# Minibinder design review: the LTD domain of IFA-1

The site on the LTD domain of the *Caenorhabditis elegans* intermediate filament protein IFA-1 is largely polar. Its strands and loops are rich in serine, glutamine, lysine and arginine, with few hydrophobic side chains to bury, so a binder must compensate for the water it displaces from these groups.

Target sequence: SRQSFQRSAKGNVSIHEASPDGKFIVLQNTHRAKDEAIGEWKLKRRIDGKRENVYTLPRDFVLRAGKTLKIFARNQGVASPPDQLVYDAEDSFGSGNNVQTILFNKEGEERATHIQRQ

Starting design, a 92-residue minibinder: DYGNLSSAELGDLSVRLFDEIGRYIRQGNFDLARQVLERAIRIVRAWLAAATDDPDMQQFVYRRSGGISLFAGKNGNVEVKFDFDKIRRQPL

Structure prediction before any mutation:
Amino acid sequence: SRQSFQRSAKGNVSIHEASPDGKFIVLQNTHRAKDEAIGEWKLKRRIDGKRENVYTLPRDFVLRAGKTLKIFARNQGVASPPDQLVYDAEDSFGSGNNVQTILFNKEGEERATHIQRQ
Amino acid sequence: DYGNLSSAELGDLSVRLFDEIGRYIRQGNFDLARQVLERAIRIVRAWLAAATDDPDMQQFVYRRSGGISLFAGKNGNVEVKFDFDKIRRQPL
């Protein structure tokens, strides 16, 4: 089978992990010293070009230098700000053969991606 | 203008270019494979350069498809790896 995978970042916040089953997504601030204000940024997860799930980060959220943020789907983990948040709309961000997880800033620009195709 | 591609469009284009590189390698046409690889690298660099001009901002692309992987960072560093067994097994 022809598999492809892409990770990218245009900024200090990357998508470190996007679980295939959609149970969680991990963001990482890869800068050693610079905090990033990412409040109201959107994580969009598109499955097989059809279904889209959207999570909006809390207003005023700051991802500190070097830190990670794990965002669980509903019932998959416990909220413990600032380290752990919960997407409370569904029990999964979605799964499929062509999965795109993309982080957009408030202006709608893509800042990080995690795309896999099977 | 490659800087205006979405990440998904970059991905689709990269798959086509990597397929082309793989075909040229299987044919023994290493000069053409190299030319297509150089084009792929220029595209990724242009895509990264369209981000903000902040010199402290981290920027990268990592792609893997069909036995070929490419990493490109903000300072122009590019690393390409080939899995020739996987490339030779790919259908056309």

All structures and outcomes here are computational predictions, and none has been measured. Mutations are always in the binder, and each variant is compared with the working design, the best one up to that point.

## 1. p.Ser6His

The variant carrying p.Ser6His ranks far worse than the starting design. Binder Ser6, in the loop just before helix 1, only grazes target Glu110, and histidine finds no lasting partner. Next door, binder Ser7 loses its backbone hydrogen bond to target Gln6, and contacts rearrange as far away as target Gly11. The larger ring may disturb how the helix begins, although these changes do not clearly account for so large a drop.

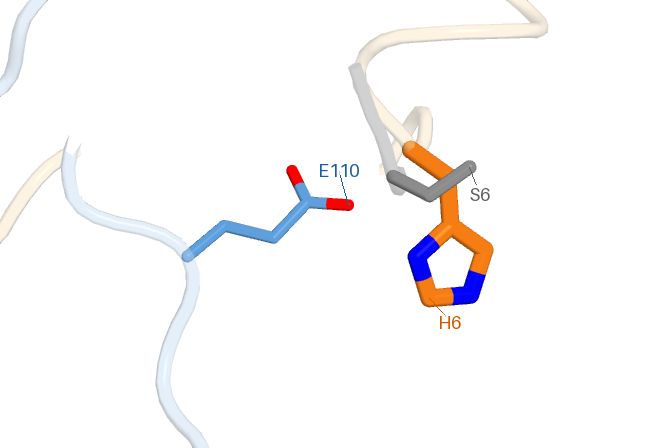
The p.Ser6His site beside target Glu110, with the old side chain in gray, the new one in orange and target residues in blue. Each close-up shows one of several predicted models, with close polar atoms joined by dashes; some don't hold up in repeat predictions, and the text doesn't count them.

## 2. p.Tyr62Asp

In strand 1, p.Tyr62Asp leaves the ranking about the same and is not kept. Binder Tyr62 rests against target Phe5 and shares a backbone hydrogen bond with target Arg7. Aspartate gives up the ring contact but preserves the bond, while binder Asp56 gains a salt bridge to target Lys34. Backbone pairing may matter more here than the side chain.

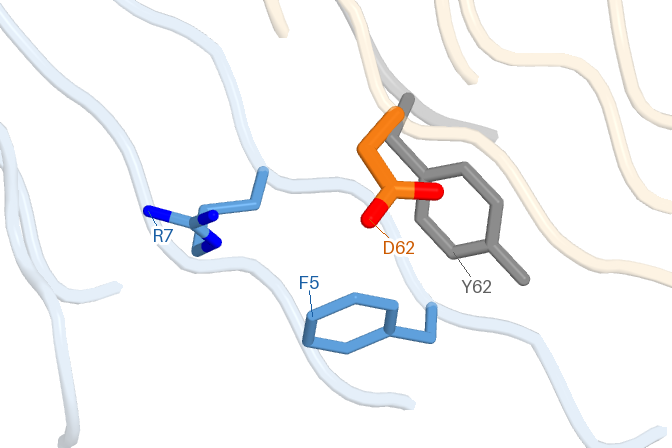
Close-up of p.Tyr62Asp with target Phe5 and Arg7.

## 3. p.Trp47Asp and p.Met57Trp

Together, p.Trp47Asp and p.Met57Trp rank far worse. In the working design, Trp47 of helix 2 lies against target Ser8 and Lys10, and the binder's loop residue Met57 touches target Lys10 and Gly11. The variant cannot be placed reliably on the target, so its contacts cannot be interpreted. Removing one large ring, adding another or doing both could be responsible.

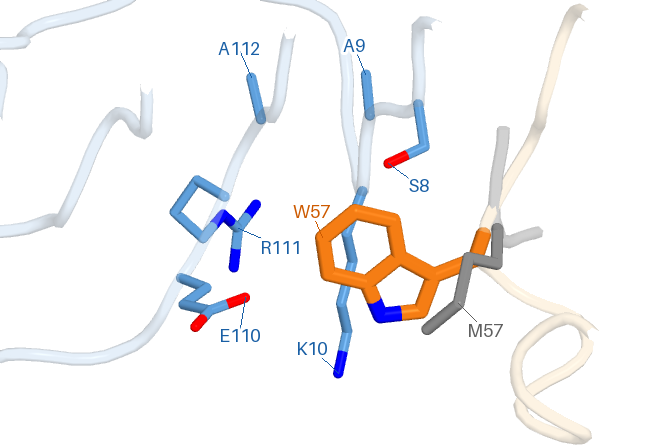
The p.Met57Trp site with target Ser8, Ala9, Lys10, Glu110, Arg111 and Ala112, the old binder superimposed on the new pose.

## 4. p.Val61His

With p.Val61His in strand 1, the design ranks far worse. Binder Val61 only brushes target Arg7 and Ser8, whereas histidine leans on Arg7 and hydrogen-bonds to it. However, the binder shifts: its Ser7 loses a hydrogen bond to target Glu110, and its Trp47 and Ala51 no longer sit against target Lys10. Accommodating histidine seems to cost more across the interface than it gains locally.

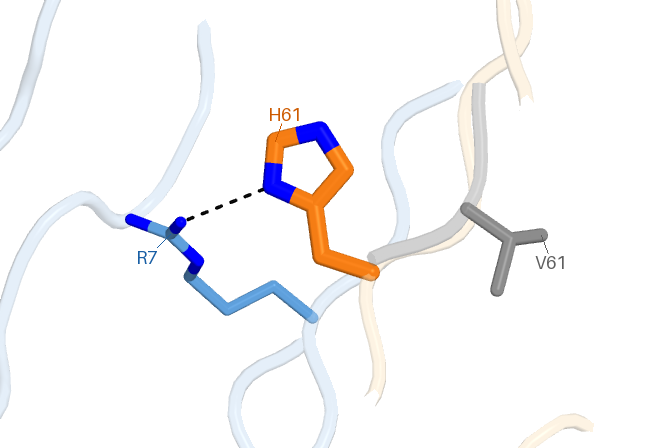
View of p.Val61His and target Arg7, with the old binder overlaid on the new pose.

## 5. p.Gly11Thr

The helix 1 mutation p.Gly11Thr ranks about level, so the starting design remains the working design. Binder Gly11 makes only glancing contact with target Gln6 and Arg117. Threonine hydrogen-bonds to target Gln6 and reaches Ile115, but binder Ser7 loses its backbone bond to Gln6, and binder Asp19 its salt bridge to target Arg2. The gains and losses may cancel.

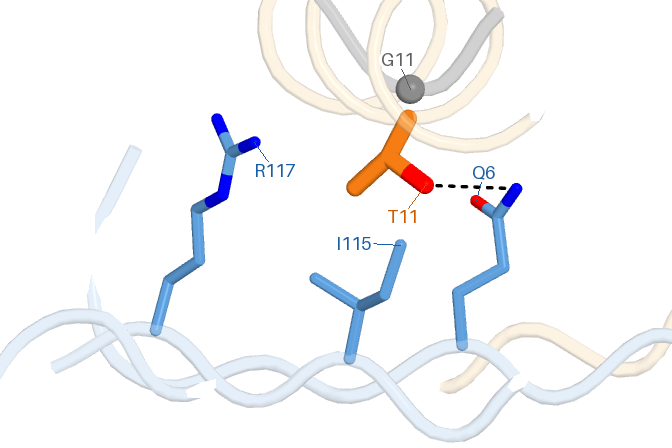
The p.Gly11Thr site with target Gln6, Ile115 and Arg117.

## 6. p.Ser65His

The p.Ser65His variant ranks better and becomes the working design. Binder Ser65, in strand 1, sits against target Ser4. Histidine keeps that contact and adds a hydrogen bond to the backbone of target Gln3, so its longer polar side chain plausibly secures this end of the strand. Distant changes may also count: binder Asp56 gains contacts with target His31 and Lys34, while binder Gln58 loses its backbone bond to target Gly11.

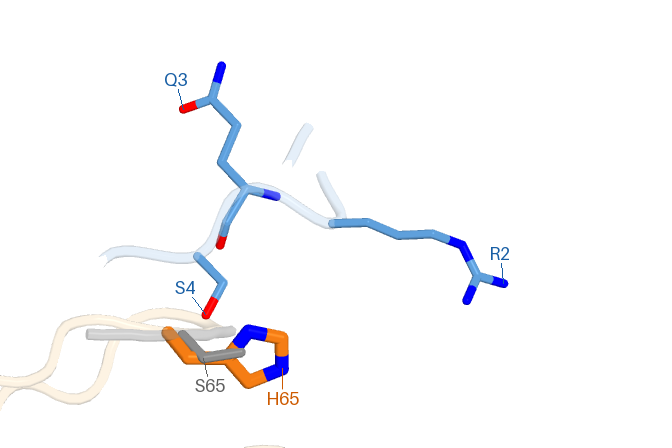
Close-up of p.Ser65His with target Arg2, Gln3 and Ser4.

## 7. p.Met57Asp and p.Arg63Val

Combining p.Met57Asp with p.Arg63Val gives a variant that ranks better, and both are carried forward. Where binder Met57 only touches target Gly11, aspartate hydrogen-bonds to target Asn12 and forms a salt bridge with Lys34, despite the like charge of target Glu36 nearby. Binder Asp56 gives up its own bridge to that lysine, and binder Gln58 regains its backbone bond to target Gly11.

In strand 1, binder Arg63 hydrogen-bonds to target Ser4 and Gln6, while valine makes little contact. Valine does favor strand geometry, and both mutations make the binder less positive against a basic surface. Neither is tested alone, so the credit belongs to the pair.

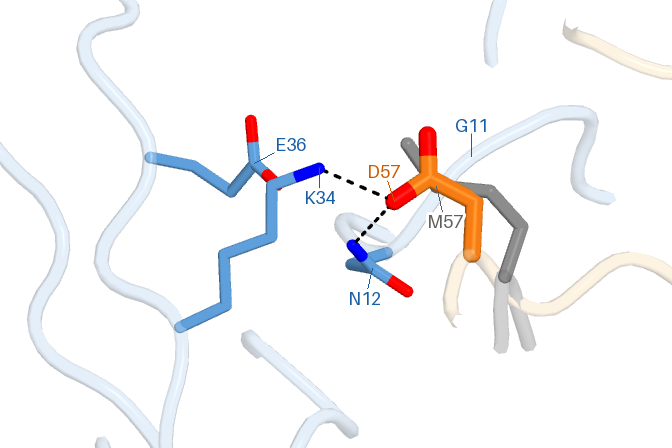
The p.Met57Asp site with target Gly11, Asn12, Lys34 and Glu36.

## 8. p.Ala8Ile and p.Arg64Glu

The ranking hardly moves with p.Ala8Ile and p.Arg64Glu, and neither is retained. In helix 1, binder Ala8 has a backbone hydrogen bond to target Arg117, whereas isoleucine instead nestles against target Gln100 and Ile102. In strand 1, glutamate keeps binder Arg64's backbone bond to target Phe5 but loses its packing there. The mutations could each be neutral or could offset one another.

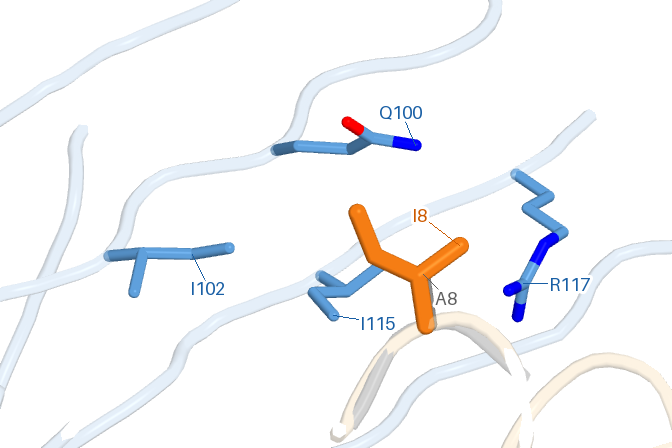
View of p.Ala8Ile with target Gln100, Ile102, Ile115 and Arg117.

## 9. p.Gly11His

With p.Gly11His, the variant ranks better and takes over as the working design. Binder Gly11 offers only a backbone hydrogen bond to target Gln6. Histidine retains it, adds hydrogen bonds to target Ser4 and Gln6, and also fits against Phe5, Ile115 and Arg117. A flat ring with polar nitrogens appears well suited to this mixed patch, reaching residues that threonine does not in variant 5.

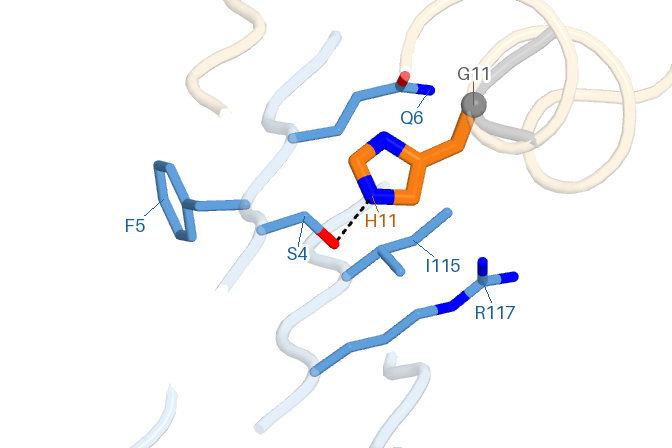
Close-up of p.Gly11His among target Ser4, Phe5, Gln6, Ile115 and Arg117.

## 10. p.Pro91Asp

Near the binder's C-terminus, p.Pro91Asp ranks about the same and is set aside. The loop residue Pro91 touches target Arg2, but aspartate forms no persistent contact despite its complementary charge. The proline contact looks dispensable, though new contacts between binder Asp56 and target His31 may mask a cost.

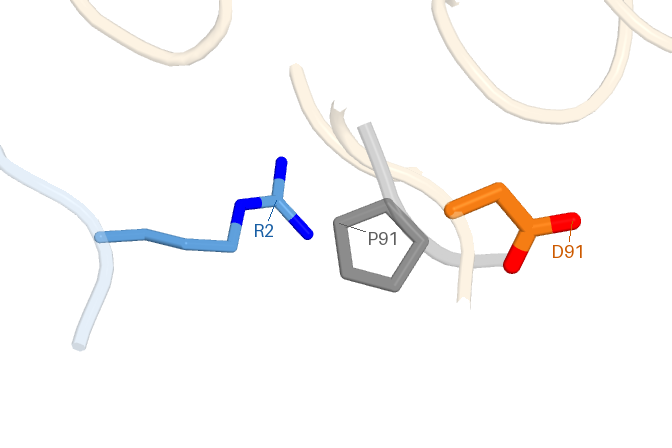
The p.Pro91Asp site with target Arg2.

## 11. p.His11Gln

The p.His11Gln variant ranks worse, so histidine stays in helix 1. Glutamine still lies against target Gln6, Ile115 and Arg117, and hydrogen-bonds to Arg117 and the Ile115 backbone. It loses the side-chain bonds to target Ser4 and Gln6, along with the packing against Ser4 and Phe5. This suggests that spanning the whole patch matters, although binder Gln58 also loses its hold on target Thr30.

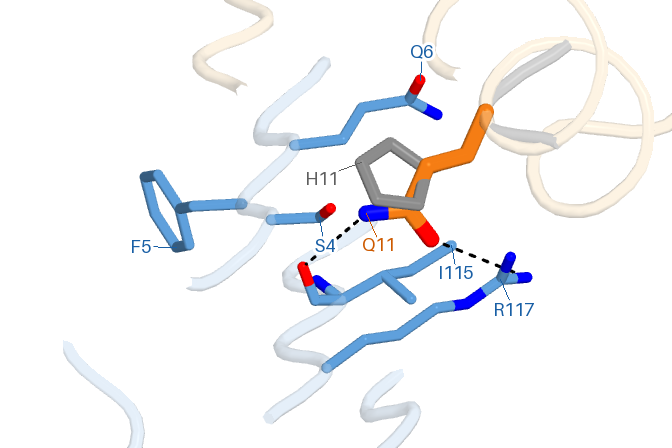
View of p.His11Gln with target Ser4, Phe5, Gln6, Ile115 and Arg117.

## 12. p.Gln58Thr

The loop mutation p.Gln58Thr roughly ties with the working design and is not adopted. Binder Gln58 uses its backbone to bond with target Gly11 and Asn12, and its side chain to engage Thr30. Threonine maintains hydrogen bonds to all three, which probably explains why the shorter polar residue serves about as well.

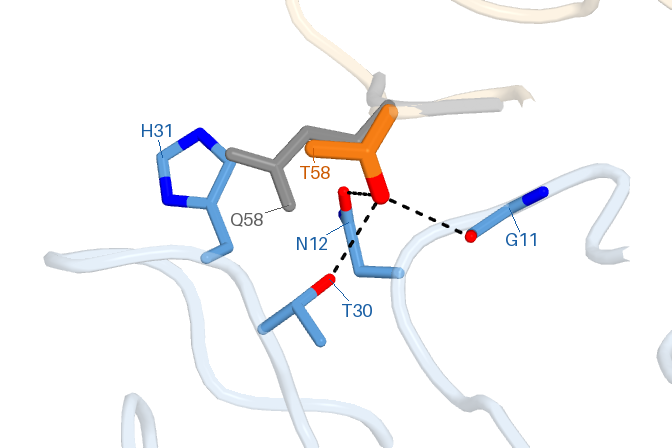
Close-up of p.Gln58Thr with target Gly11, Asn12, Thr30 and His31.

## 13. p.Ser7Leu and p.His65Met

Paired, p.Ser7Leu and p.His65Met rank far worse. Leucine in helix 1 keeps binder Ser7's backbone bonds but cannot replace its hydroxyl bond to target Glu110. Methionine in strand 1 still touches target Arg2 and Ser4 but lacks histidine's bond to the Gln3 backbone. Binder Gln58 also loses hydrogen bonds to target Thr30. Nonpolar contact seems a poor substitute for these polar links, though the drop cannot be assigned to either mutation alone.

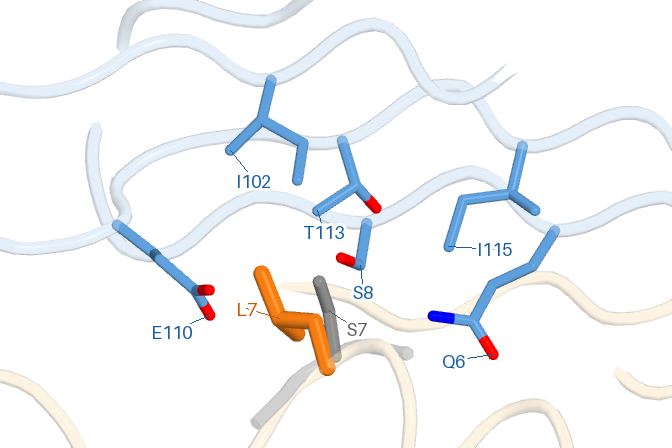
The p.Ser7Leu site with target Gln6, Ser8, Ile102, Glu110, Thr113 and Ile115.

## 14. p.Trp47Asp and p.Arg64Gln

A variant with p.Trp47Asp and p.Arg64Gln ranks about the same, leaving the working design unchanged. In helix 2, aspartate trades tryptophan's packing against target Ser8 and Lys10 for a salt bridge and a backbone hydrogen bond to Lys10. Glutamine in strand 1 keeps the backbone bond to target Phe5 but loses the packing. Tolerance of binder Asp47 here points toward Trp57, or the combination, as the problem in variant 3, although the surrounding sequence differs.

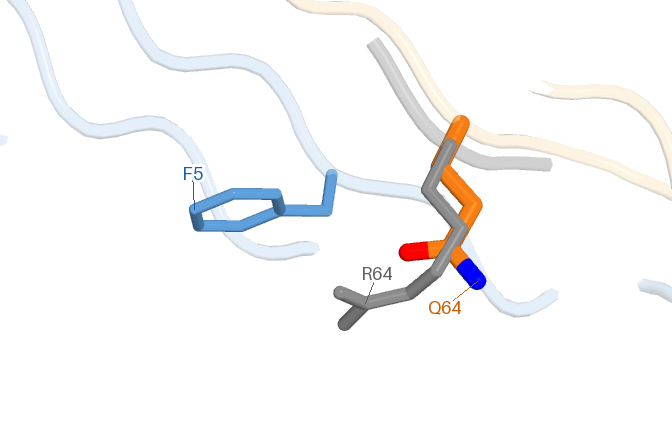
View of p.Arg64Gln with target Phe5.

## The resulting design

The best design overall is variant 9, which carries p.Gly11His, p.Met57Asp, p.Arg63Val and p.Ser65His. It ranks far better than the start, and its interface is predicted with confidence.

Final sequence: DYGNLSSAELHDLSVRLFDEIGRYIRQGNFDLARQVLERAIRIVRAWLAAATDDPDDQQFVYVRHGGISLFAGKNGNVEVKFDFDKIRRQPL

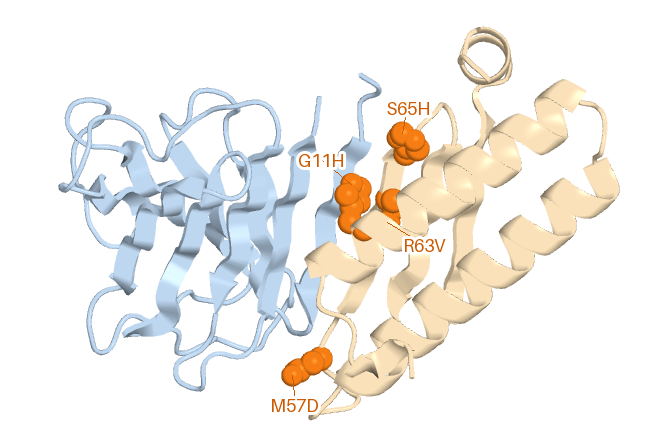
The whole final complex, with the target in pale blue, the binder in pale orange and side chains that differ from the start as orange spheres.

## What this target wants from a binder

The predictions favor a binder strand paired with the target's backbone, with binder residues 60, 62 and 64 bonded to target Ala9, Arg7 and Phe5. Side chains at binder positions 62 and 64 appear tolerant of change, while Phe60 makes broad contact but is untested. Valine is preferred to histidine at 61, and histidine at 65 adds a bond to the target's backbone.

On binder helix 1, the models favor histidine at 11, bridging target Ser4 and Gln6 to Ile115 and Arg117, and probably a small hydrogen-bond donor at 7 for target Glu110. Binder aspartates at 12, 53, 54 and 57 meet target Arg117, Arg111 and Lys34, with the support for binder Asp57 coming jointly with Val63. Binder position 58 accepts glutamine or threonine.

The predictions argue against histidine at binder position 6 or 61, glutamine in place of His11, nonpolar replacements at 7 and 65 together and, less certainly, tryptophan at 57. They favor polar side chains that add contacts while leaving the binder seated as it is.